# Pairing a minibinder with a strand of LSm3

An arginine stands at one end of the binding site on the fly (Brachycera) U6 snRNA-associated Sm-like protein LSm3, a positive charge beside a largely nonpolar surface formed by a strand and a helix.

Target sequence: MATEEEQLSQVILPVKEPLDLIRLSLDEKVYVKMRNERELRGRLHAFDQHLNMVLGDAEETVTTVEIDEETYEEVYKTTKRTIPMLFVRGDGVILVSPPMRVG

Starting minibinder, 91 residues: NEVIDEDLTVRLDSKSSVRKFASILRREGFRVEVFVDRDDDDDDPDNDIYFIVIFDNQGNWMMLINVFANESIDLRFRIRRIGDRVFLIPQ

A model of the two together, with the target as the first chain:
């Protein structure tokens, strides 16, 4: 039990390509941070070597900033929407994170 | 178990800033690996892509960050400790 399974676990996850780790999240919910204050949470259907992705049941949060012309203060506006199937361009991806699991 | 939070703000705009970021995270107990995807050995370094791969202190994959050599990215994180576990939470 302990010795052979521990050795197999240690061998199973060699990191040779960083994108191999994203494969572990196929069919799992992922968090994706994009440029322009755009954040996505959705089930990962597909990805490629350029981080192009297809997310299912995606929740998109977009934050924009506007300057109030009277007060000169920044006003932050947050828009959320749900998209059944979303194609994500990899050139806009900053960060990918699997779902957090807390004990 | 006590929950301890710290904030981390970083600007990633160079190889130096990526290495400093990795060093900070390693001191916090994360395992960090940095990969460079070069377009060509003799090509313009402005085309380099850095992948920062972050694991928690138990070896679980937590995050992949994609940094282009010719861009500047501002990121904010919360470093959360719960007992002997450490978490990196994007803000």
């Amino acid at each position: 039990m302990a010795t052979e399974e521990e050795q197999l676990s240690q061998v199973i996850l060699p990191v040779k390509e960083p994108l191999d780790l994203i494969r572990l999240s196929l069919d799992e919910k992922v968090y994706v941070k994009m440029r322009n204050e755009r954040e996505l949470r959705g089930r990962l259907h597909a990805f490629d070597q350029h981080l192009n992705m297809v997310l299912g049941d995606a929740e998109e949060t977009v934050t924009t900033v506007e300057i109030d012309e009277e007060t000169y203060e920044e006003v932050y506006k947050t828009t959320k929407r749900t998209i059944p199937m979303l194609f994500v361009r990899g050139d806009g991806v900053i960060l990918v994170s699997p779902p957090m699991r807390v004990g | 178990n006590e929950v301890i939070d710290e904030d981390l703000t970083v600007r990633l705009d160079s190889k130096s800033s990526v290495r400093k970021f990795a060093s900070i995270l390693r001191r916090e107990g994360f395992r960090v690996e940095v990969f460079v995807d070069r377009d060509d050995d003799d090509d313009d370094p402005d085309n380099d892509i850095y992948f920062i791969v972050i694991f928690d202190n138990q070896g679980n994959w937590m995050m992949l960050i994609n940094v282009f050599a010719n861009e500047s990215i501002d990121l904010r994180f919360r470093i959360r400790r719960i007992g002997d576990r450490v978490f990196l939470i994007p803000q």

All structures and outcomes here are computed, not measured.

In the starting model, binder L64 and N66, on strand 4, pair backbone to backbone with target V96 and I94. Binder strands 2 and 3 and the loop residue W61 cover the target helix around P18, L21 and I22, while binder strand 5 lies over target I94 and L95. Each round mutates the best design so far and is compared with it.

## Round 1: E71S and I89F

The binder's loop residue E71 forms a salt bridge with target R35, and binder I89, on strand 6, grazes target M100. The modelled interface is essentially unchanged, so the starting design stays. S71 gives up the salt bridge while F89 settles against target M100. Either both changes matter little or they cancel.

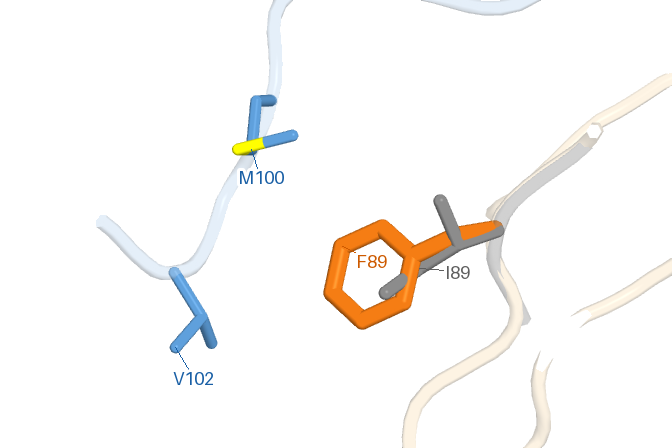
I89F near target M100 and V102, with the old side chain gray, the new one orange and target residues blue. Only one of the repeated predictions is pictured each time, with dashes for its possible hydrogen bonds; the text follows the consensus of the predictions, so the two can differ.

## Round 2: E33R and F77I

Binder E33, on strand 2, brushes target V15; binder F77, on strand 5, rests on target L95. The pair comes out behind in the prediction. R33 reaches target L13 and hydrogen-bonds to the backbone of target V15, but I77 makes no lasting contact. The shorter isoleucine probably uncovers nonpolar surface that the ring shields.

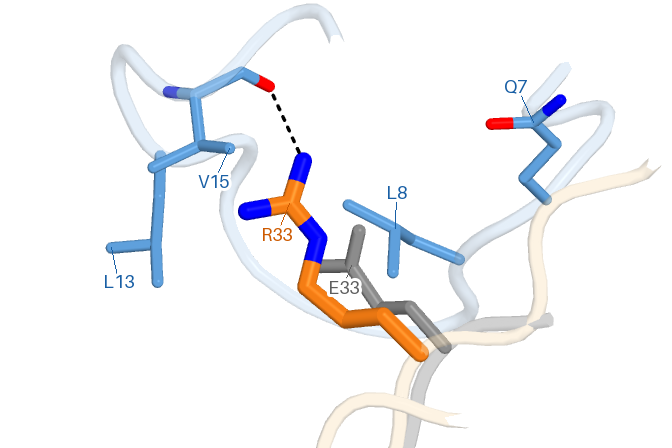
E33R with target Q7, L8, L13 and V15.

## Round 3: M62I and L64F

On binder strand 4, M62 touches target M100 and has a backbone hydrogen bond with target S97, while L64 nestles among target P18, L19 and L51. Predicted affinity decreases. The backbone bonds survive and F64 keeps the same neighbors, but I62 loses target M100 and binder N66 loses target L51. The bulkier ring may crowd this spot, though neither mutation is tested alone.

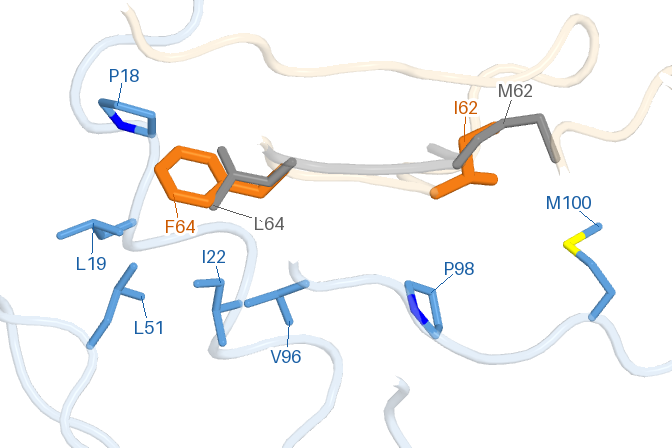
L64F and M62I with target P18, L19, L51, V96 and M100.

## Round 4: M62E and I89T

Binder M62 and I89 both lie by target M100, the first in firm contact and the second only marginally. The calculation strongly disfavors the variant. It cannot be placed reliably on the target, so no new contacts can be read. A charge beside the paired strands may be costly, or the mutations may unsettle the binder's own sheet.

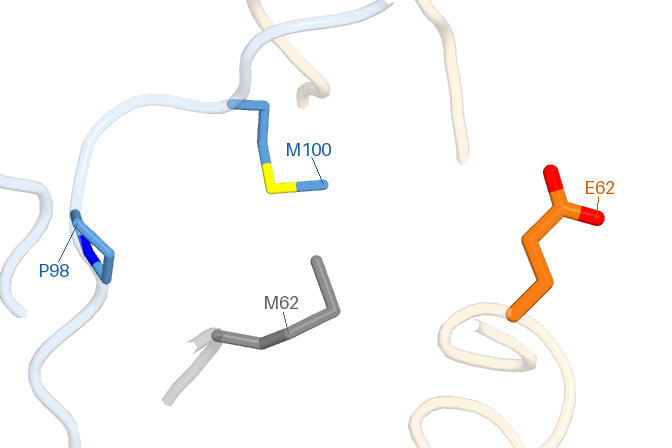
M62E, overlaid on the earlier design's pose, with target P98 and M100.

## Round 5: F55Y and W61F

Binder F55, on strand 3, leans on target L21, and binder W61 spans target L21, I22 and P98. The prediction is about level, and neither mutation is kept. Both new rings retain these partners, although binder F35 slips off target V15. This patch seems to accept aromatic rings of different sizes.

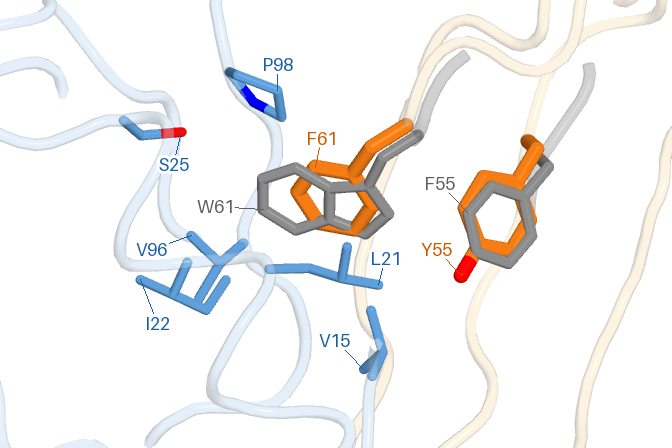
W61F and F55Y with target V15, L21, I22 and P98.

## Round 6: L64A and F68M

Binder L64 fills the space by target P18, L19 and L51, and F68, further along the same strand, lies against target R35. The modelled interface deteriorates. A64 keeps only its backbone pairing with target V96, and M68 scarcely reaches target R35. Strand pairing apparently needs the support of side-chain packing.

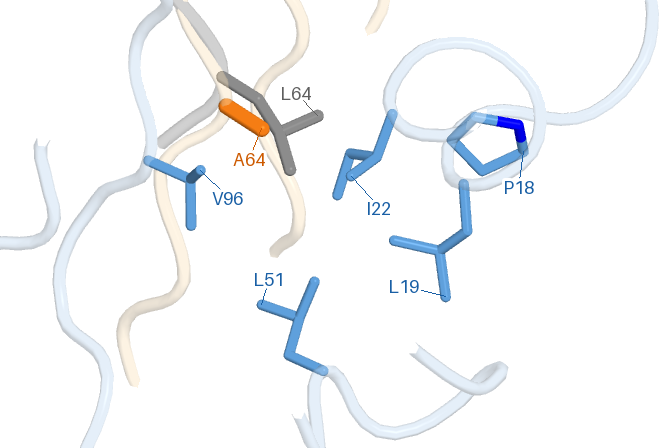
L64A with target P18, L19, I22, L51 and V96.

## Round 7: F35S and F87M

Binder F35, on strand 2, covers target V15 and P18; binder F87, on strand 6, meets target M100. This variant is disfavored by the calculation. S35 only skims target P18, and M87 only skims target M100. Lost nonpolar contact is the likely cost, since a small polar serine cannot replace a ring against proline.

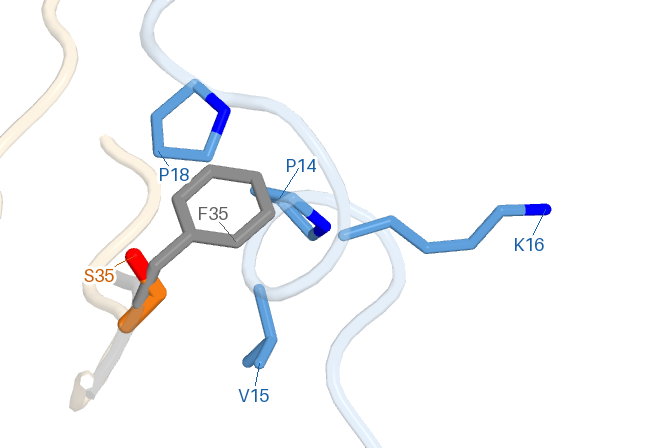
F35S with target P14, V15, K16 and P18.

## Round 8: L64A and N66D

Binder L64 contacts target P18, L19 and L51; binder N66 also touches L51 and hydrogen-bonds to the backbone of target V93. The design falls behind in the prediction. Strand pairing persists and D66 gains a backbone hydrogen bond with target R35, but the old side-chain contacts vanish. Binder V53 and W61 also leave target L21. New contacts elsewhere, including binder W61 with target S25 and S97, apparently cannot repay the lost packing.

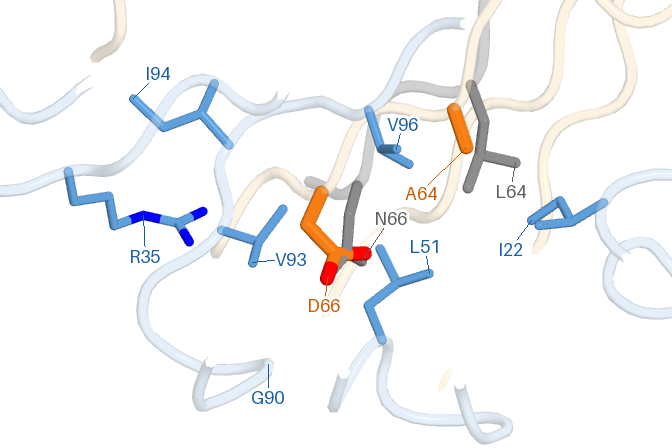
L64A and N66D with target R35, L51, V93, I94 and V96.

## Round 9: E71K and Q91N

Binder E71 pairs with the charge of target R35, and the binder's terminal Q91 lightly touches target K33. Predicted affinity hardly moves, and the starting design remains. K71 lies against target R35 despite their like charges, N91 has no stable partner, and binder F87 leaves target M100. As in round 1, the salt bridge looks dispensable, perhaps because water screens it.

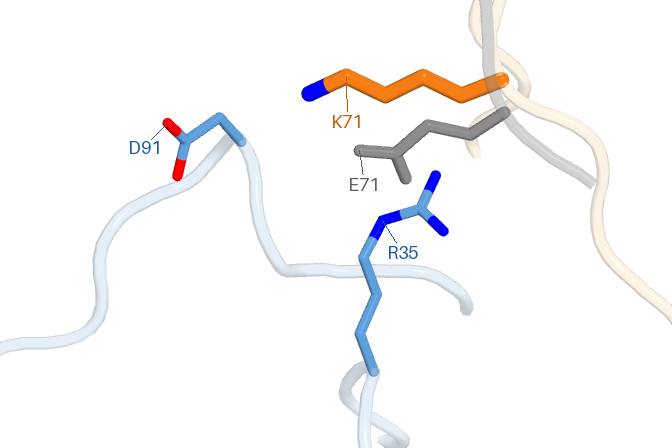
E71K with target R35 and D91.

## Round 10: F35Y and F77S

Binder F35 sits on target V15 and P18, and binder F77 on target L95. The modelled interface deteriorates sharply. In a shifted pose, Y35 touches target L13, E17 and P18 and hydrogen-bonds to E17, while S77 bonds to target K33. Binder R78 and Q91 replace P90 against target Y31. The new polar bonds seem a poor trade for covering target L95, although the tyrosine may also draw the binder out of place.

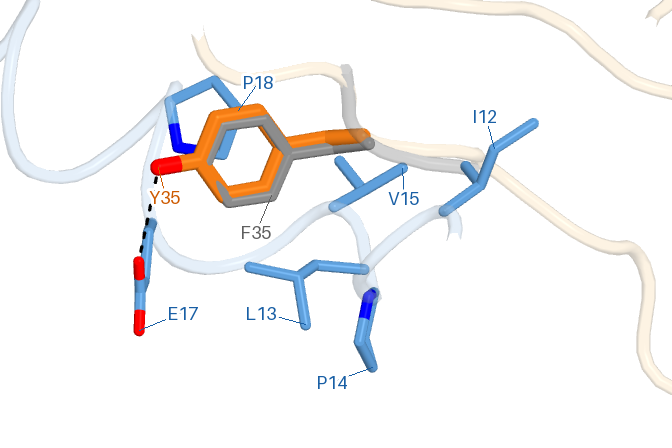
F35Y with target L13, V15, E17 and P18, the old binder overlaid on the new pose.

## Round 11: F55M and F87R

The binder's F55 and F87 contact target L21 and M100, respectively. The calculation shows no clear preference, so neither mutation is adopted. M55 just reaches target V15, R87 just reaches target P99, and binder V53 loses target L21. Both rings appear expendable, which points to F35S as the likelier liability in round 7.

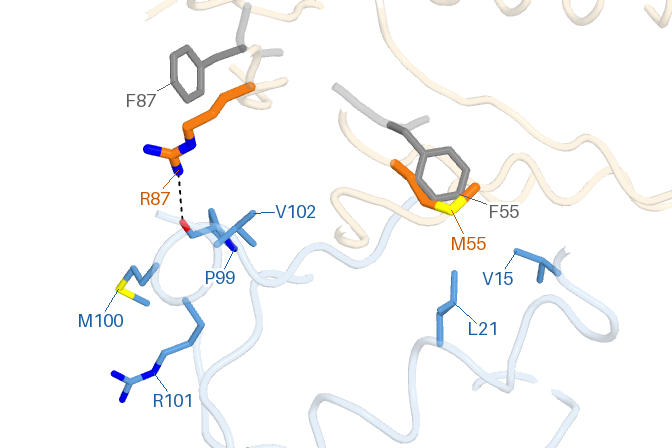
F87R and F55M with target V15, L21, P99 and M100.

## Round 12: I73Y and P90R

Binder I73, on strand 5, rests on target I94, and binder P90, on strand 6, on target Y31. Predicted affinity decreases steeply. Both partners are retained, and R90 adds a hydrogen bond to target Y31, but it also approaches target R41. The binder moves, and its L75, F77 and F87 lose target K33, L95 and M100, respectively. Added bulk and charge repulsion are both plausible causes.

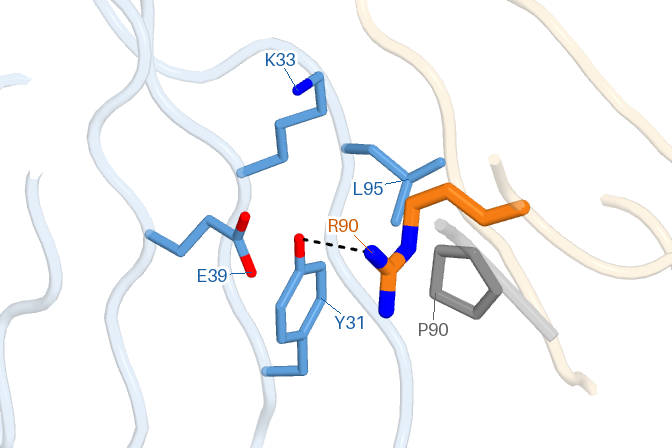
P90R with target Y31, K33, E39 and L95.

## Round 13: D37E and N66V

Binder D37, on strand 2, has no persistent target contact; binder N66 touches target L51 and bonds to the backbone of target V93. The modelled interface improves, and this becomes the best design so far. E37 stays unengaged. V66 keeps the pairing with target I94 and gains a backbone hydrogen bond with target R35, while binder L64 loses target P18. These contacts do not explain the gain, since D66 makes the same bonds in round 8. Valine's preference for strands may steady the paired edge.

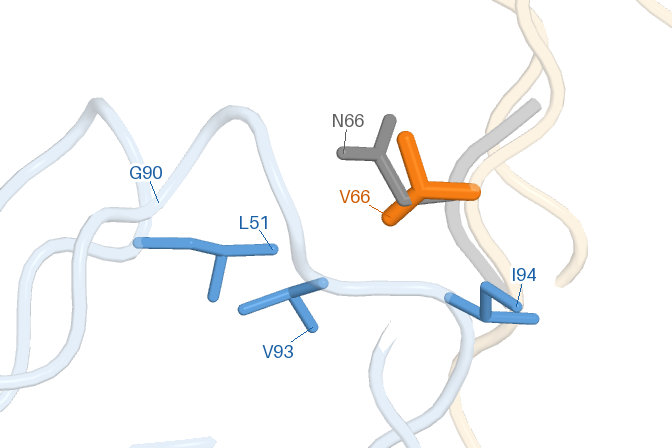
N66V with target L51, G90, V93 and I94.

## Round 14: E33Q and E71K

With D37E and N66V in place, binder E33 has no regular partner and binder E71 still bridges to target R35. The variant roughly ties in the prediction and is set aside. Q33 meets target P14 and bonds to the backbone of target V15. K71 lies against target R35, which binder F68 leaves. Such peripheral exchanges seem to count for little overall.

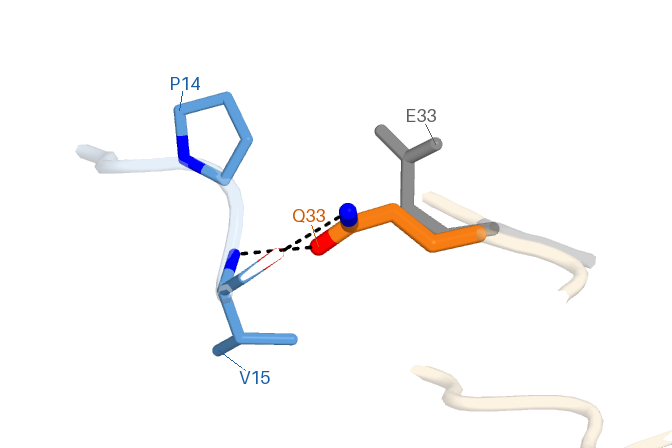
E33Q with target P14 and V15.

## Round 15: F55H and L64H

Binder F55 touches target L21, and binder L64 now sits between target I22 and L51. The pair comes out far behind in the prediction. The pose changes, H55 nearly leaves target L21, and H64 loses target L51 while keeping I22 and the backbone pairing. Because binder position 55 tolerates other substitutions, a polar ring in the nonpolar space at 64 is the stronger suspect.

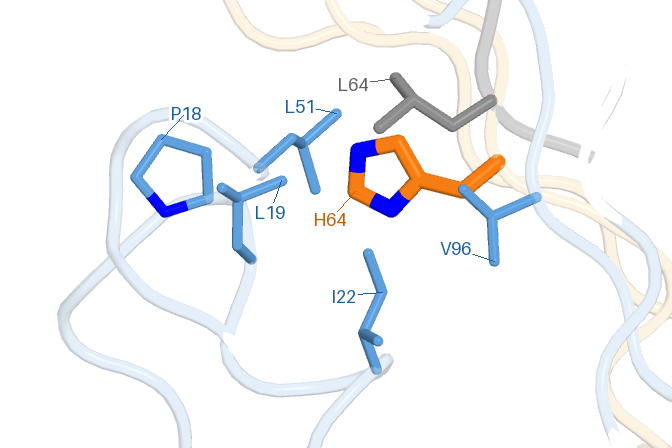
L64H with target P18, L19, I22, L51 and V96.

## Round 16: M62L and F68R

Binder M62 engages target S97 and M100, and binder F68 lies on target R35. Predicted affinity increases, and both mutations join the best design so far. L62 only brushes target S97 and P98, though binder M63 gains contact with S97. R68 lies against target D91 and hydrogen-bonds to the backbone of target G90 and V93. Arginine suits backbone carbonyls beside an acidic residue, making it the likelier contributor, but its effect is not isolated.

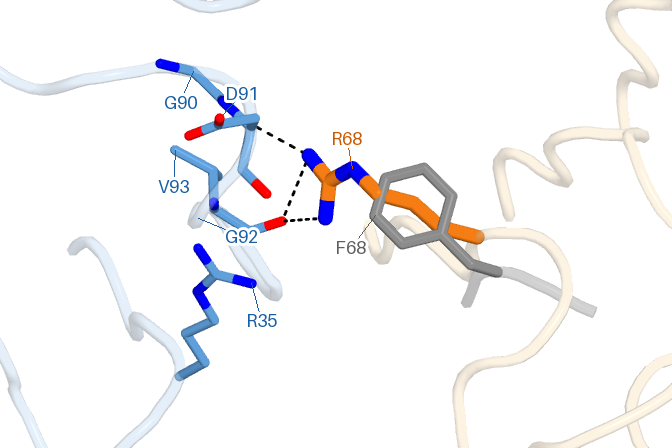
F68R with target R35, G90, D91, G92 and V93.

## Round 17: M63A and S72P

Binder M63, on strand 4, contacts target L95 and S97, while the binder's loop residue S72 has no consistent partner. The modelled interface holds about steady, and neither mutation is carried forward. A63 still touches target L95, and P72 makes a backbone hydrogen bond with target R35. A long side chain at 63 seems unnecessary, unless the proline compensates.

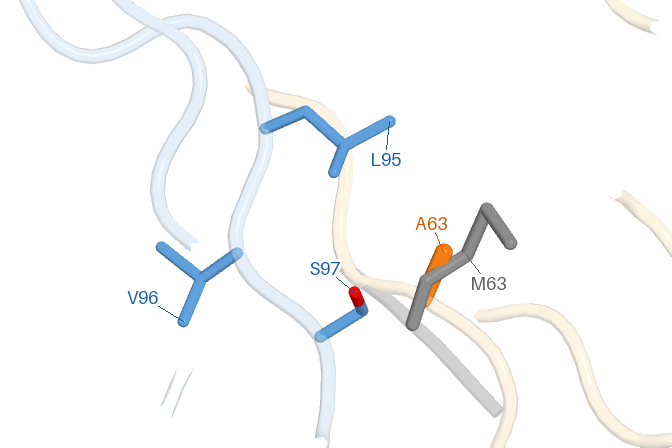
M63A with target L95, V96 and S97.

## Round 18: L75K and F77A

On binder strand 5, L75 lies across target K33 and I94, and F77 covers target L95. The combination is heavily disfavored by the calculation. K75 merely grazes target I94 and L95, and A77 loses contact. Binder L64 regains target P18, but that probably cannot offset stripping the target strand's nonpolar cover and placing a positive charge near target K33.

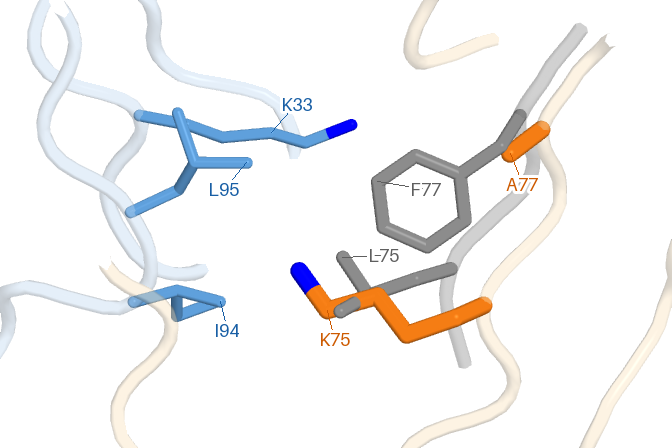
L75K and F77A with target K33, I94 and L95.

## The design with D37E, M62L, N66V and F68R

The best design overall comes from round 16 and includes the mutations of round 13. It comes out ahead of the start in the prediction, with a confidently modelled interface.

Final sequence: NEVIDEDLTVRLDSKSSVRKFASILRREGFRVEVFVERDDDDDDPDNDIYFIVIFDNQGNWLMLIVVRANESIDLRFRIRRIGDRVFLIPQ

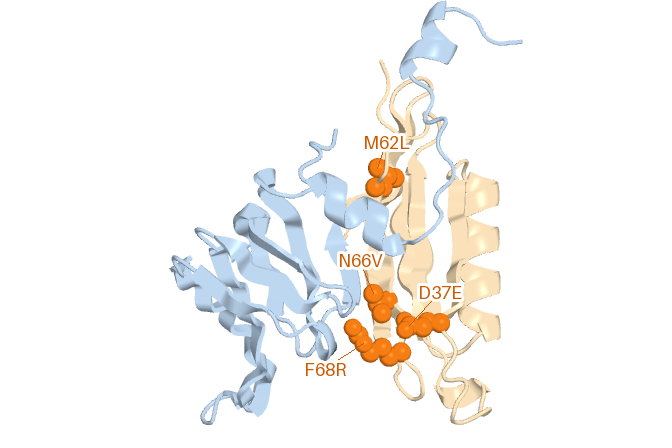
The whole final complex, with the target pale blue, the binder pale orange and side chains that differ from the start as orange spheres.

## What LSm3 wants from a binder

The predictions favor a binder strand that pairs with target I94 and V96, flanked by nonpolar packing. At binder position 64 they prefer leucine: every variant with alanine, phenylalanine or histidine there falls behind. They also favor a strand-forming valine at 66 and an arginine at 68 that reaches the backbone of target G90 and V93. Because mutations come in pairs, these assignments remain inferences.

Around that strand, the favored designs keep binder F35 over target V15 and P18, an aromatic ring at 61 against the target helix, and hydrophobic I73, L75 and F77 over target I94 and L95. The compact binder P90 stays against target Y31. Binder positions 55, 63, 71 and 87 appear more permissive, and the salt bridge to target R35 seems optional.

The calculations argue against shrinking binder F35 or F77, or trading their packing for hydrogen bonds. Variants with a charge at binder position 62, 75 or 90, or extra bulk at 73, are also strongly disfavored. Polar contacts fare best in the predictions when they are added at the rim and leave the nonpolar center intact.